Designing a nanobody against a lipoyl-binding domain

How can a protein grip a surface where oily side chains lie among charges and exposed backbone? The site on this target, a lipoyl-binding domain-containing protein from the PVC group of bacteria, mixes phenylalanine-bearing strands with loops carrying lysine, glutamate and small polar residues. A binder has to cover the nonpolar parts without depriving the polar ones of partners.

The target sequence is: MAEILKVPKISETISEVTITSLLVKQDDSVSQGQIVAEFETDKANFDFESPWAGKILKVFAKAGQTLKVGESLAIVGENGEDISNLVQ

The starting nanobody is: QVQLQESGGGLVQAGDSLRLSCAASGRTFSINAMGWFRQAPGKEREFVAGIILEYSMKHYADFVKGRFTISRDNVKNTVYLQMNSLKPEDTAVYYCAAASRYIDIGEEELYDYWGQGTQVTVSS

All structures and binding effects described here are calculated, not measured. Residues are numbered sequentially along each chain, without an antibody numbering scheme. Substitutions are always in the binder, and each mutant is made from and compared with the current lead, initially the starting nanobody.

What happens when I52V and D104G shorten side chains in CDR2 and CDR3? The binder's I52 rests on the target's I10 and F46, while D104 hydrogen-bonds to the target's S11 and T13 and forms a salt bridge with its K43. Predicted affinity decreases sharply, and no reliable binding pose emerges. Valine has less reach and glycine has no carboxylate, so either loss could be responsible.

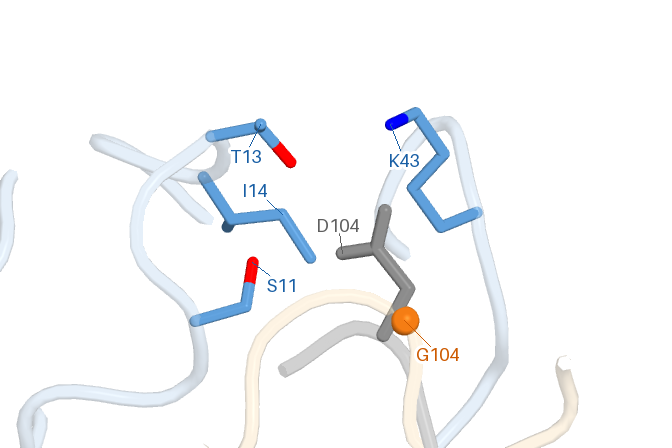
D104G, overlaid on the earlier pose near the target's S11, T13 and K43, with the old side chain gray, the new residue orange and target residues blue. The close-ups each come from a single predicted structure, whose polar contacts are dashed; some don't hold up in repeat predictions, and the text doesn't count them.

How do Y102N and I103F, neighbors in CDR3, fare? Y102 lies against the target's K9, I10 and S11 and shares a backbone hydrogen bond with its E12; I103 only grazes the target's I10 and S11. Predicted affinity decreases greatly, leaving the complex poorly defined. Asparagine may be too small to cover this loop, or phenylalanine may fit badly beside it.

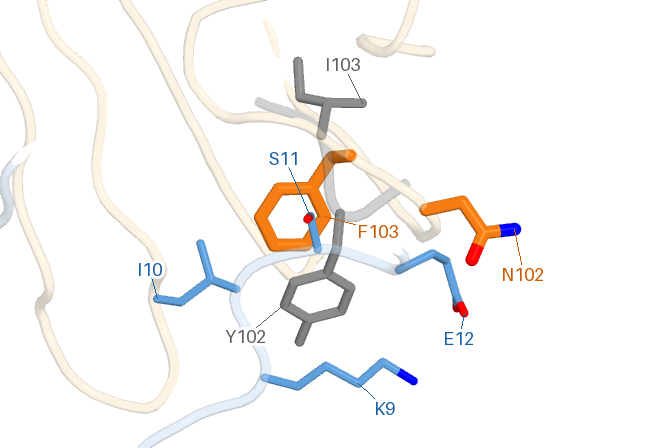
Y102N and I103F beside the target's K9, I10, S11 and E12.

What about Y102P with D104S? The original tyrosine covers the target's K9 to S11, and the aspartate ties together its S11, T13 and K43. The result is a large decrease in predicted affinity, with no dependable pose. Proline constrains the backbone and lacks an amide hydrogen, while serine cannot form a salt bridge; both are plausible costs.

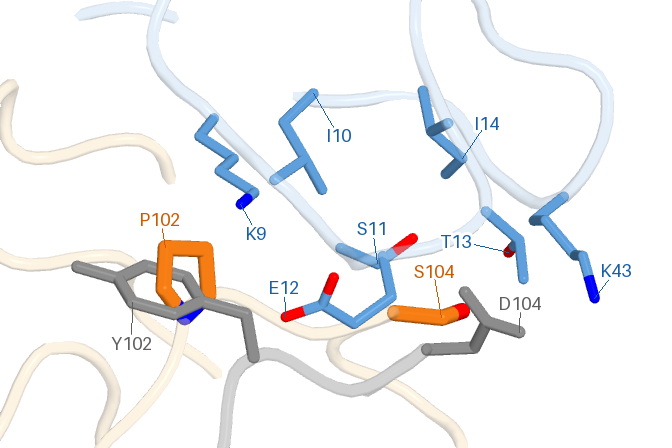
Y102P and D104S near the target's K9 to T13 and K43.

How does the binder respond to M57L and R101I? M57, in CDR2, nestles among the target's P8, I10, F39, F46 and F48, whereas R101, in CDR3, makes no lasting contact. Predicted affinity decreases steeply, and the binder's placement becomes uncertain. The contacts do not explain this, since leucine stays hydrophobic, though R101 might support the shape of its own loop.

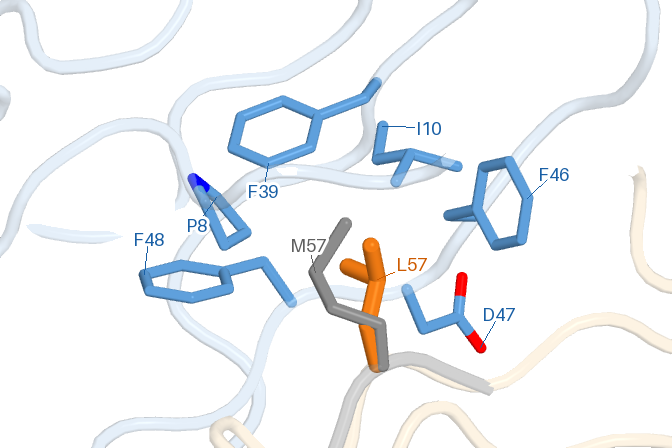
M57L among the target's P8, I10, F39, F46 and F48.

What comes of S56K and D104F? In CDR2, S56 brushes the target's D47 and E49, while in CDR3, D104 pairs with the target's S11, T13 and K43. A major decrease in predicted affinity follows, without a credible pose. Lysine might seem suited to the acidic strand, but phenylalanine can replace none of the aspartate's polar bonds, a possible reason for the loss.

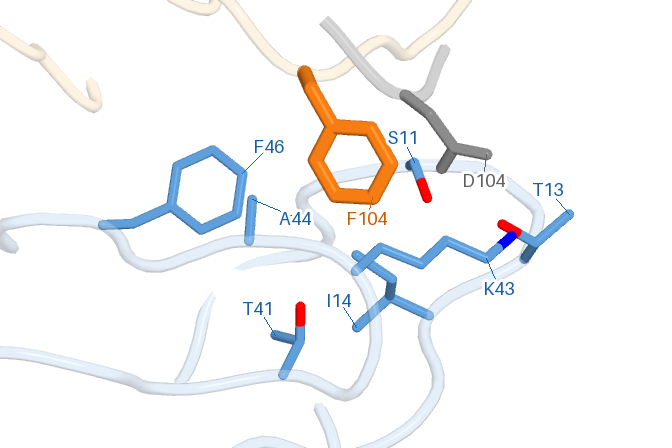
D104F near the target's S11, T13, K43 and F46.

Does it matter if S56D and I103F alter only the fringe of the interface? S56 lightly touches the target's D47 and E49, and I103 its I10 and S11. Predicted affinity decreases markedly, and the model cannot settle on an arrangement. The added negative charge may be repelled by the acidic strand, although the new ring could also disturb CDR3.

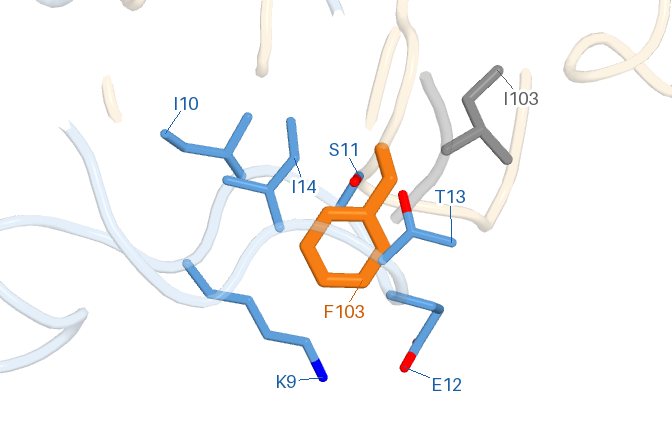
I103F, overlaid on the earlier pose, beside the target's loop from K9 to I14.

How do Y55I and I103H perform? Y55, in CDR2, leans on the target's P8, and I103 skims its I10 and S11. This mutant shows a large decrease in predicted affinity and has no trustworthy pose. These modest contacts offer little explanation, though changing branched side chains within loops can shift their preferred shapes.

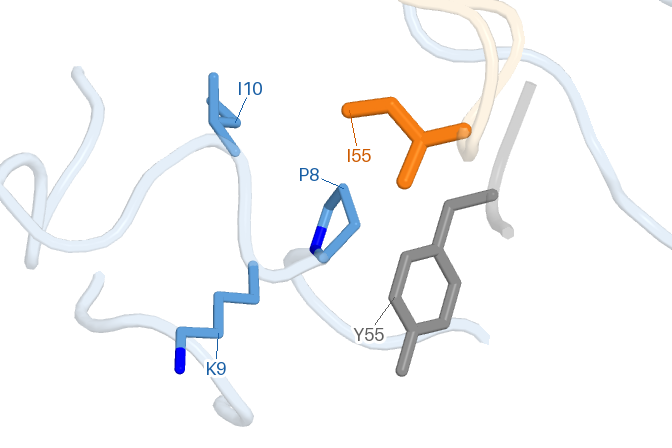
Y55I beside the target's P8, K9 and I10.

What follows from S56Y and H59L in CDR2? S56 is just within reach of the target's D47 and E49; H59 lies along its A44, N45 and F46, hydrogen-bonding to the N45 backbone. Predicted affinity decreases heavily, and no clear binding mode remains. Leucine's side chain cannot hydrogen-bond, which may matter here, but the bulky tyrosine is also a suspect.

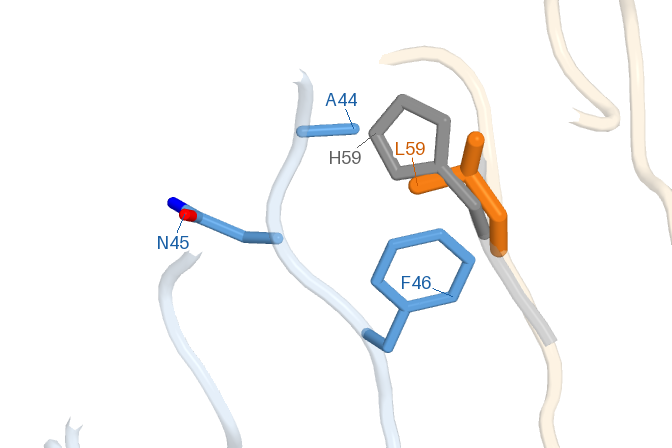
H59L next to the target's A44, N45 and F46.

What is the effect of Y102F with I105T in CDR3? Y102 covers the target's K9 to S11, and I105 presses on its F46. There is a steep decrease in predicted affinity, with the pose unresolved. Phenylalanine keeps the ring, so a smaller, more polar neighbor for the target's F46 is a reasonable explanation, though the missing tyrosine hydroxyl may also count.

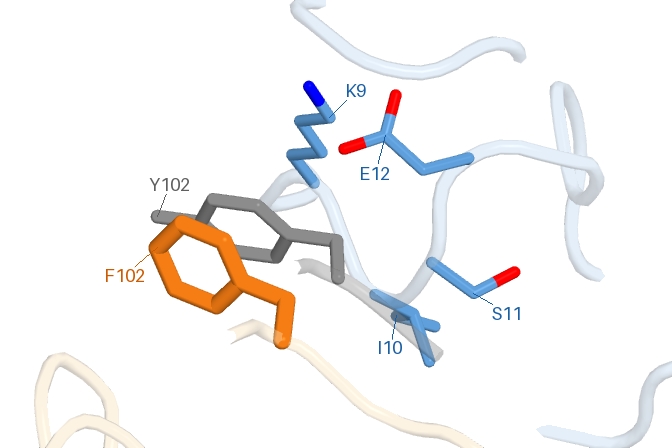
Y102F against the target's K9, I10, S11 and E12.

Where do M57T and I103F take the design? M57 fills the hydrophobic patch around the target's I10, F46 and F48, while I103 has only glancing contact with its I10 and S11. Predicted affinity decreases sharply, and the docking is unreliable. Threonine is probably too short and polar for the patch, but I103F clouds that reading.

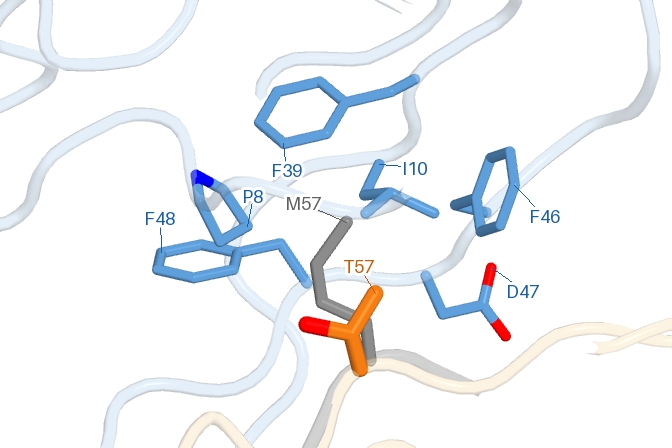
M57T among the target's P8, I10, F39, F46 and F48.

How about the smaller side chains of S56A and I103T? The original S56 sits at the margin of the target's D47 and E49, and I103 at the margin of its I10 and S11. Predicted affinity decreases greatly, with no convincing complex. Such light contacts hardly account for it. Every mutant altering I103 so far has lost its pose, hinting at a structural role, although none isolates it.

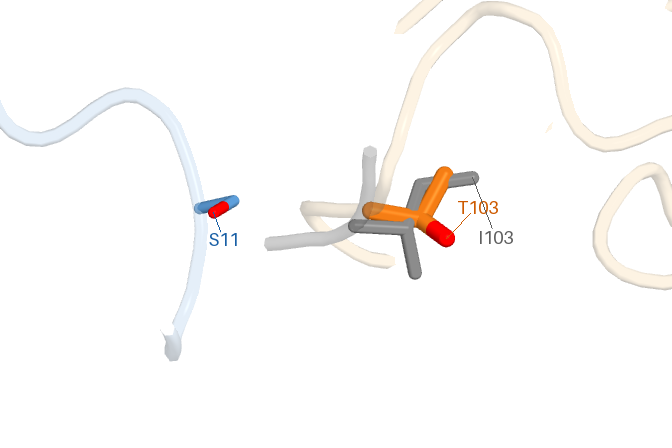
I103T near the target's S11.

What do I52M and Y102Q do? I52 contacts the target's I10 and F46, and Y102 lies on its K9 to S11. They bring a large decrease in predicted affinity, and the binder's position is left in doubt. Both replacements are more flexible, so they may present a less well-formed surface around the target's I10.

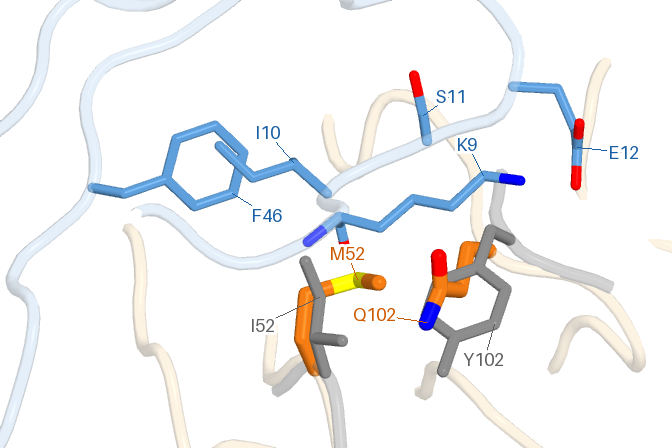
I52M and Y102Q near the target's K9 to E12 and F46.

What happens with the larger side chains of Y55W and I103F? Y55 rests on the target's P8, and I103 faintly touches its I10 and S11. Predicted affinity decreases substantially, and no firm pose is found. Tryptophan can stack well on proline, so crowding or the recurring change to I103 may outweigh any such benefit.

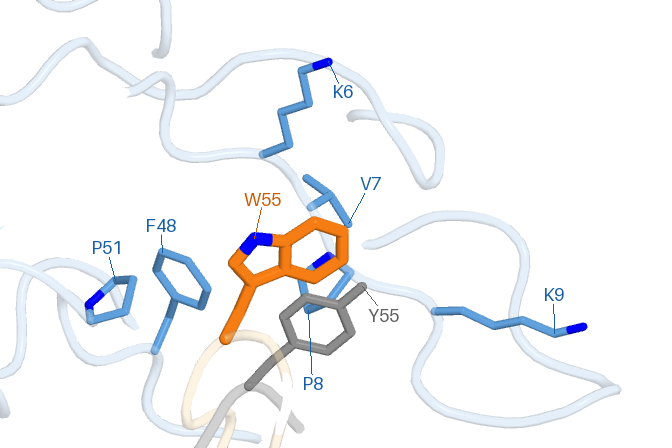
Y55W near the target's P8, K9, F48 and P51.

How does K58S fare alongside I103L? K58, in CDR2, shares a backbone hydrogen bond with the target's D47 and meets its E49 through packing and a salt bridge; I103 grazes its I10 and S11. Predicted affinity decreases drastically, and the pose is indeterminate. Serine could keep the backbone bond but not the charge pair, a likely cost that cannot be separated from I103L.

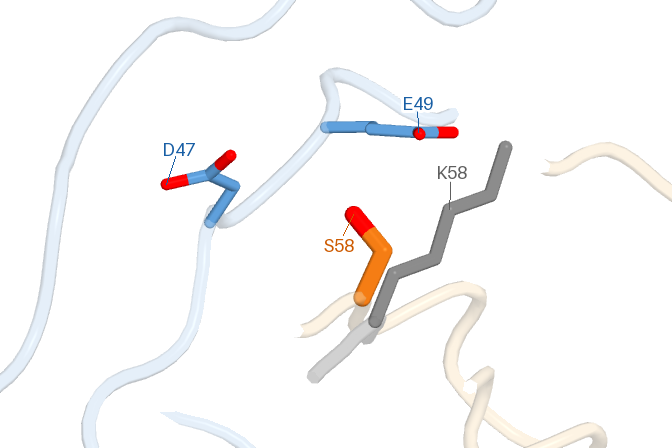
K58S beside the target's D47 and E49.

What comes of trading CDR2 rings for hydroxyls with Y55S and H59T? Y55 leans on the target's P8, while H59 lies along its A44 to F46 and bonds to the N45 backbone. Predicted affinity increases, and this mutant becomes the current lead. S55 still touches the target's P8, and T59 keeps the N45 bond and F46 contact while giving up the packing against A44 and N45. Compact polar residues may let the loop sit more comfortably, though neither substitution can be credited alone.

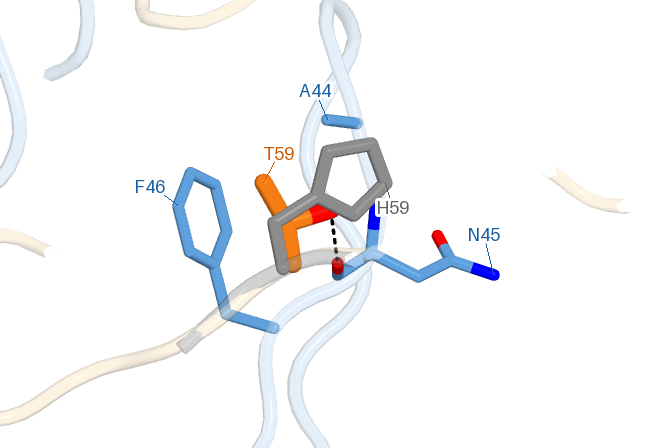
H59T beside the target's A44, N45 and F46.

How does this lead respond to S56A and Y102R? S56 brushes the target's D47 and E49, and Y102 spans its K9 to E12, with a backbone bond to E12. A large decrease in predicted affinity results, with no secure pose. Arginine may replace the ring poorly next to the target's positive K9, although S56A has also appeared in an earlier mutant that lost its pose.

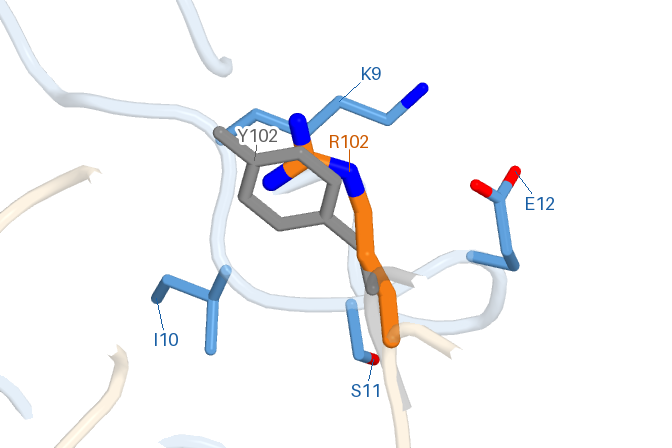
Y102R near the target's K9, I10, S11 and E12.

What about S56H with M57L? S56 scarcely reaches the target's D47 and E49, while M57 sits among its P8, I10, F39, F46 and F48. Predicted affinity increases greatly, and both substitutions join the current lead. H56 packs against the target's F48, E49 and P51 and gains a backbone hydrogen bond with E49, while L57 keeps the methionine's partners. Elsewhere, S55 gains a bond to the target's K9 backbone, and Y102 loses its backbone bond to the target's E12.

The gain plausibly comes from extended pairing along the target's strand, though the substitutions are not tested apart. Leucine evidently can fit, so the earlier loss with M57L may reflect R101I or the different neighboring residues.

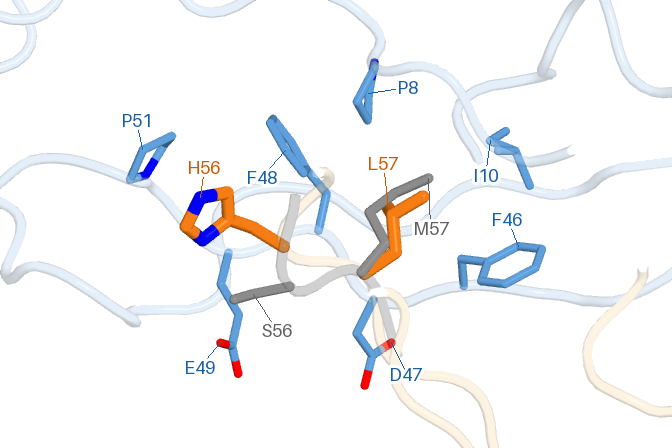
S56H and M57L near the target's P8, I10, F46, F48, E49 and P51.

What is the effect of arginines at H56R and K58R? H56 lies on the target's F48, E49 and P51, and K58 bonds to its D47 backbone and forms a salt bridge with E49. Predicted affinity decreases, so the current lead stands. Both arginines keep their backbone bonds and form salt bridges with the target's E49, and R58 reaches its I35, but R56 no longer packs on its F48. Sharing one carboxylate may not repay the lost packing and the crowding of like charges.

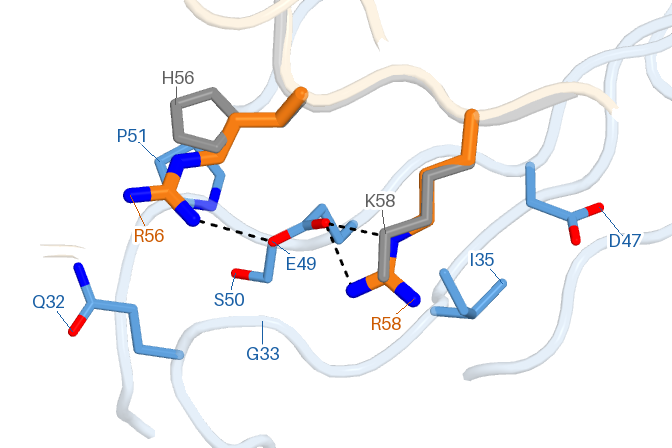
H56R and K58R near the target's I35, D47, E49 and P51.

How do the polar replacements I52T and I105R fare? Both isoleucines press on the target's F46, and I52 also meets its I10. Predicted affinity decreases sharply. T52 has no steady contact, R105 merely grazes the target's K43, and the binder's D104 loses its salt bridge with that lysine. The pair probably strips nonpolar cover from F46, and the arginine may also disturb the nearby charge pair.

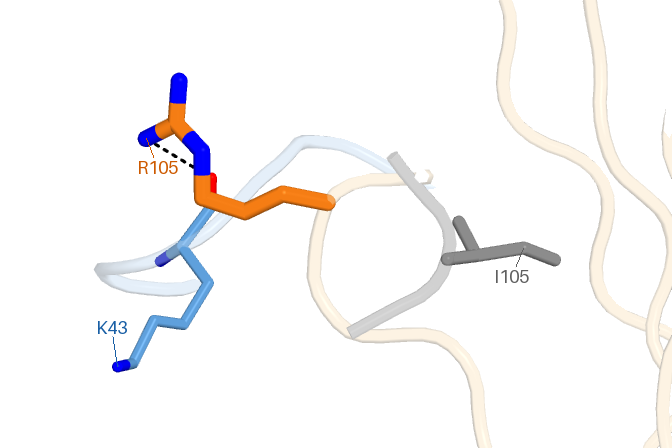
I105R near the target's K43, with the earlier binder overlaid on the new pose.

The best design overall carries Y55S, S56H, M57L and H59T, all in CDR2. Its predicted affinity is far higher than the starting nanobody's, and its interface is modelled with confidence.

Its sequence is: QVQLQESGGGLVQAGDSLRLSCAASGRTFSINAMGWFRQAPGKEREFVAGIILESHLKTYADFVKGRFTISRDNVKNTVYLQMNSLKPEDTAVYYCAAASRYIDIGEEELYDYWGQGTQVTVSS

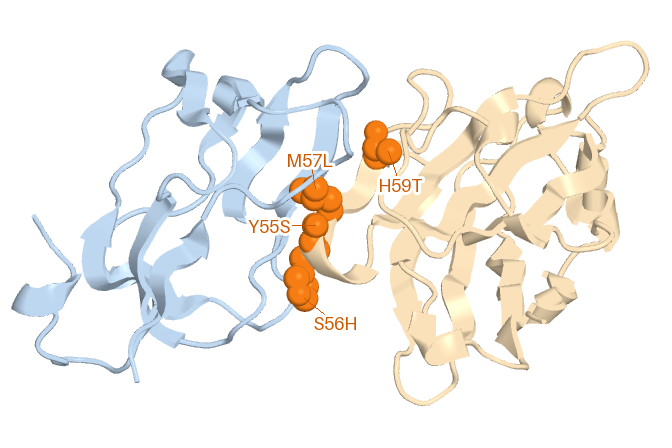
The final complex, with the target pale blue, the binder pale orange and the side chains that differ from the start shown as orange spheres.

What does this target want from a binder? The predictions favor a hydrophobic center, with the binder's L57 among the target's P8, I10, F39, F46 and F48, and its I52 and I105 covering F46. Along the target's strand, they favor backbone pairing from H56 and K58, with the histidine ring against F48 and P51 and the lysine charge beside E49. Small hydroxyl residues at binder positions 55 and 59 suit the target's backbone at K9 and N45. In CDR3, the favored design retains tyrosine at 102 over the target's K9 to S11 and aspartate at 104 for its S11, T13 and K43.

The predictions disfavor polar replacements in the hydrophobic center, removing the carboxylate at 104, and placing arginines at both 56 and 58. They also suggest leaving the binder's R101 and I103 alone despite their scant contact. Because every substitution is tested with a partner, these preferences are firmer for combinations than for individual residues.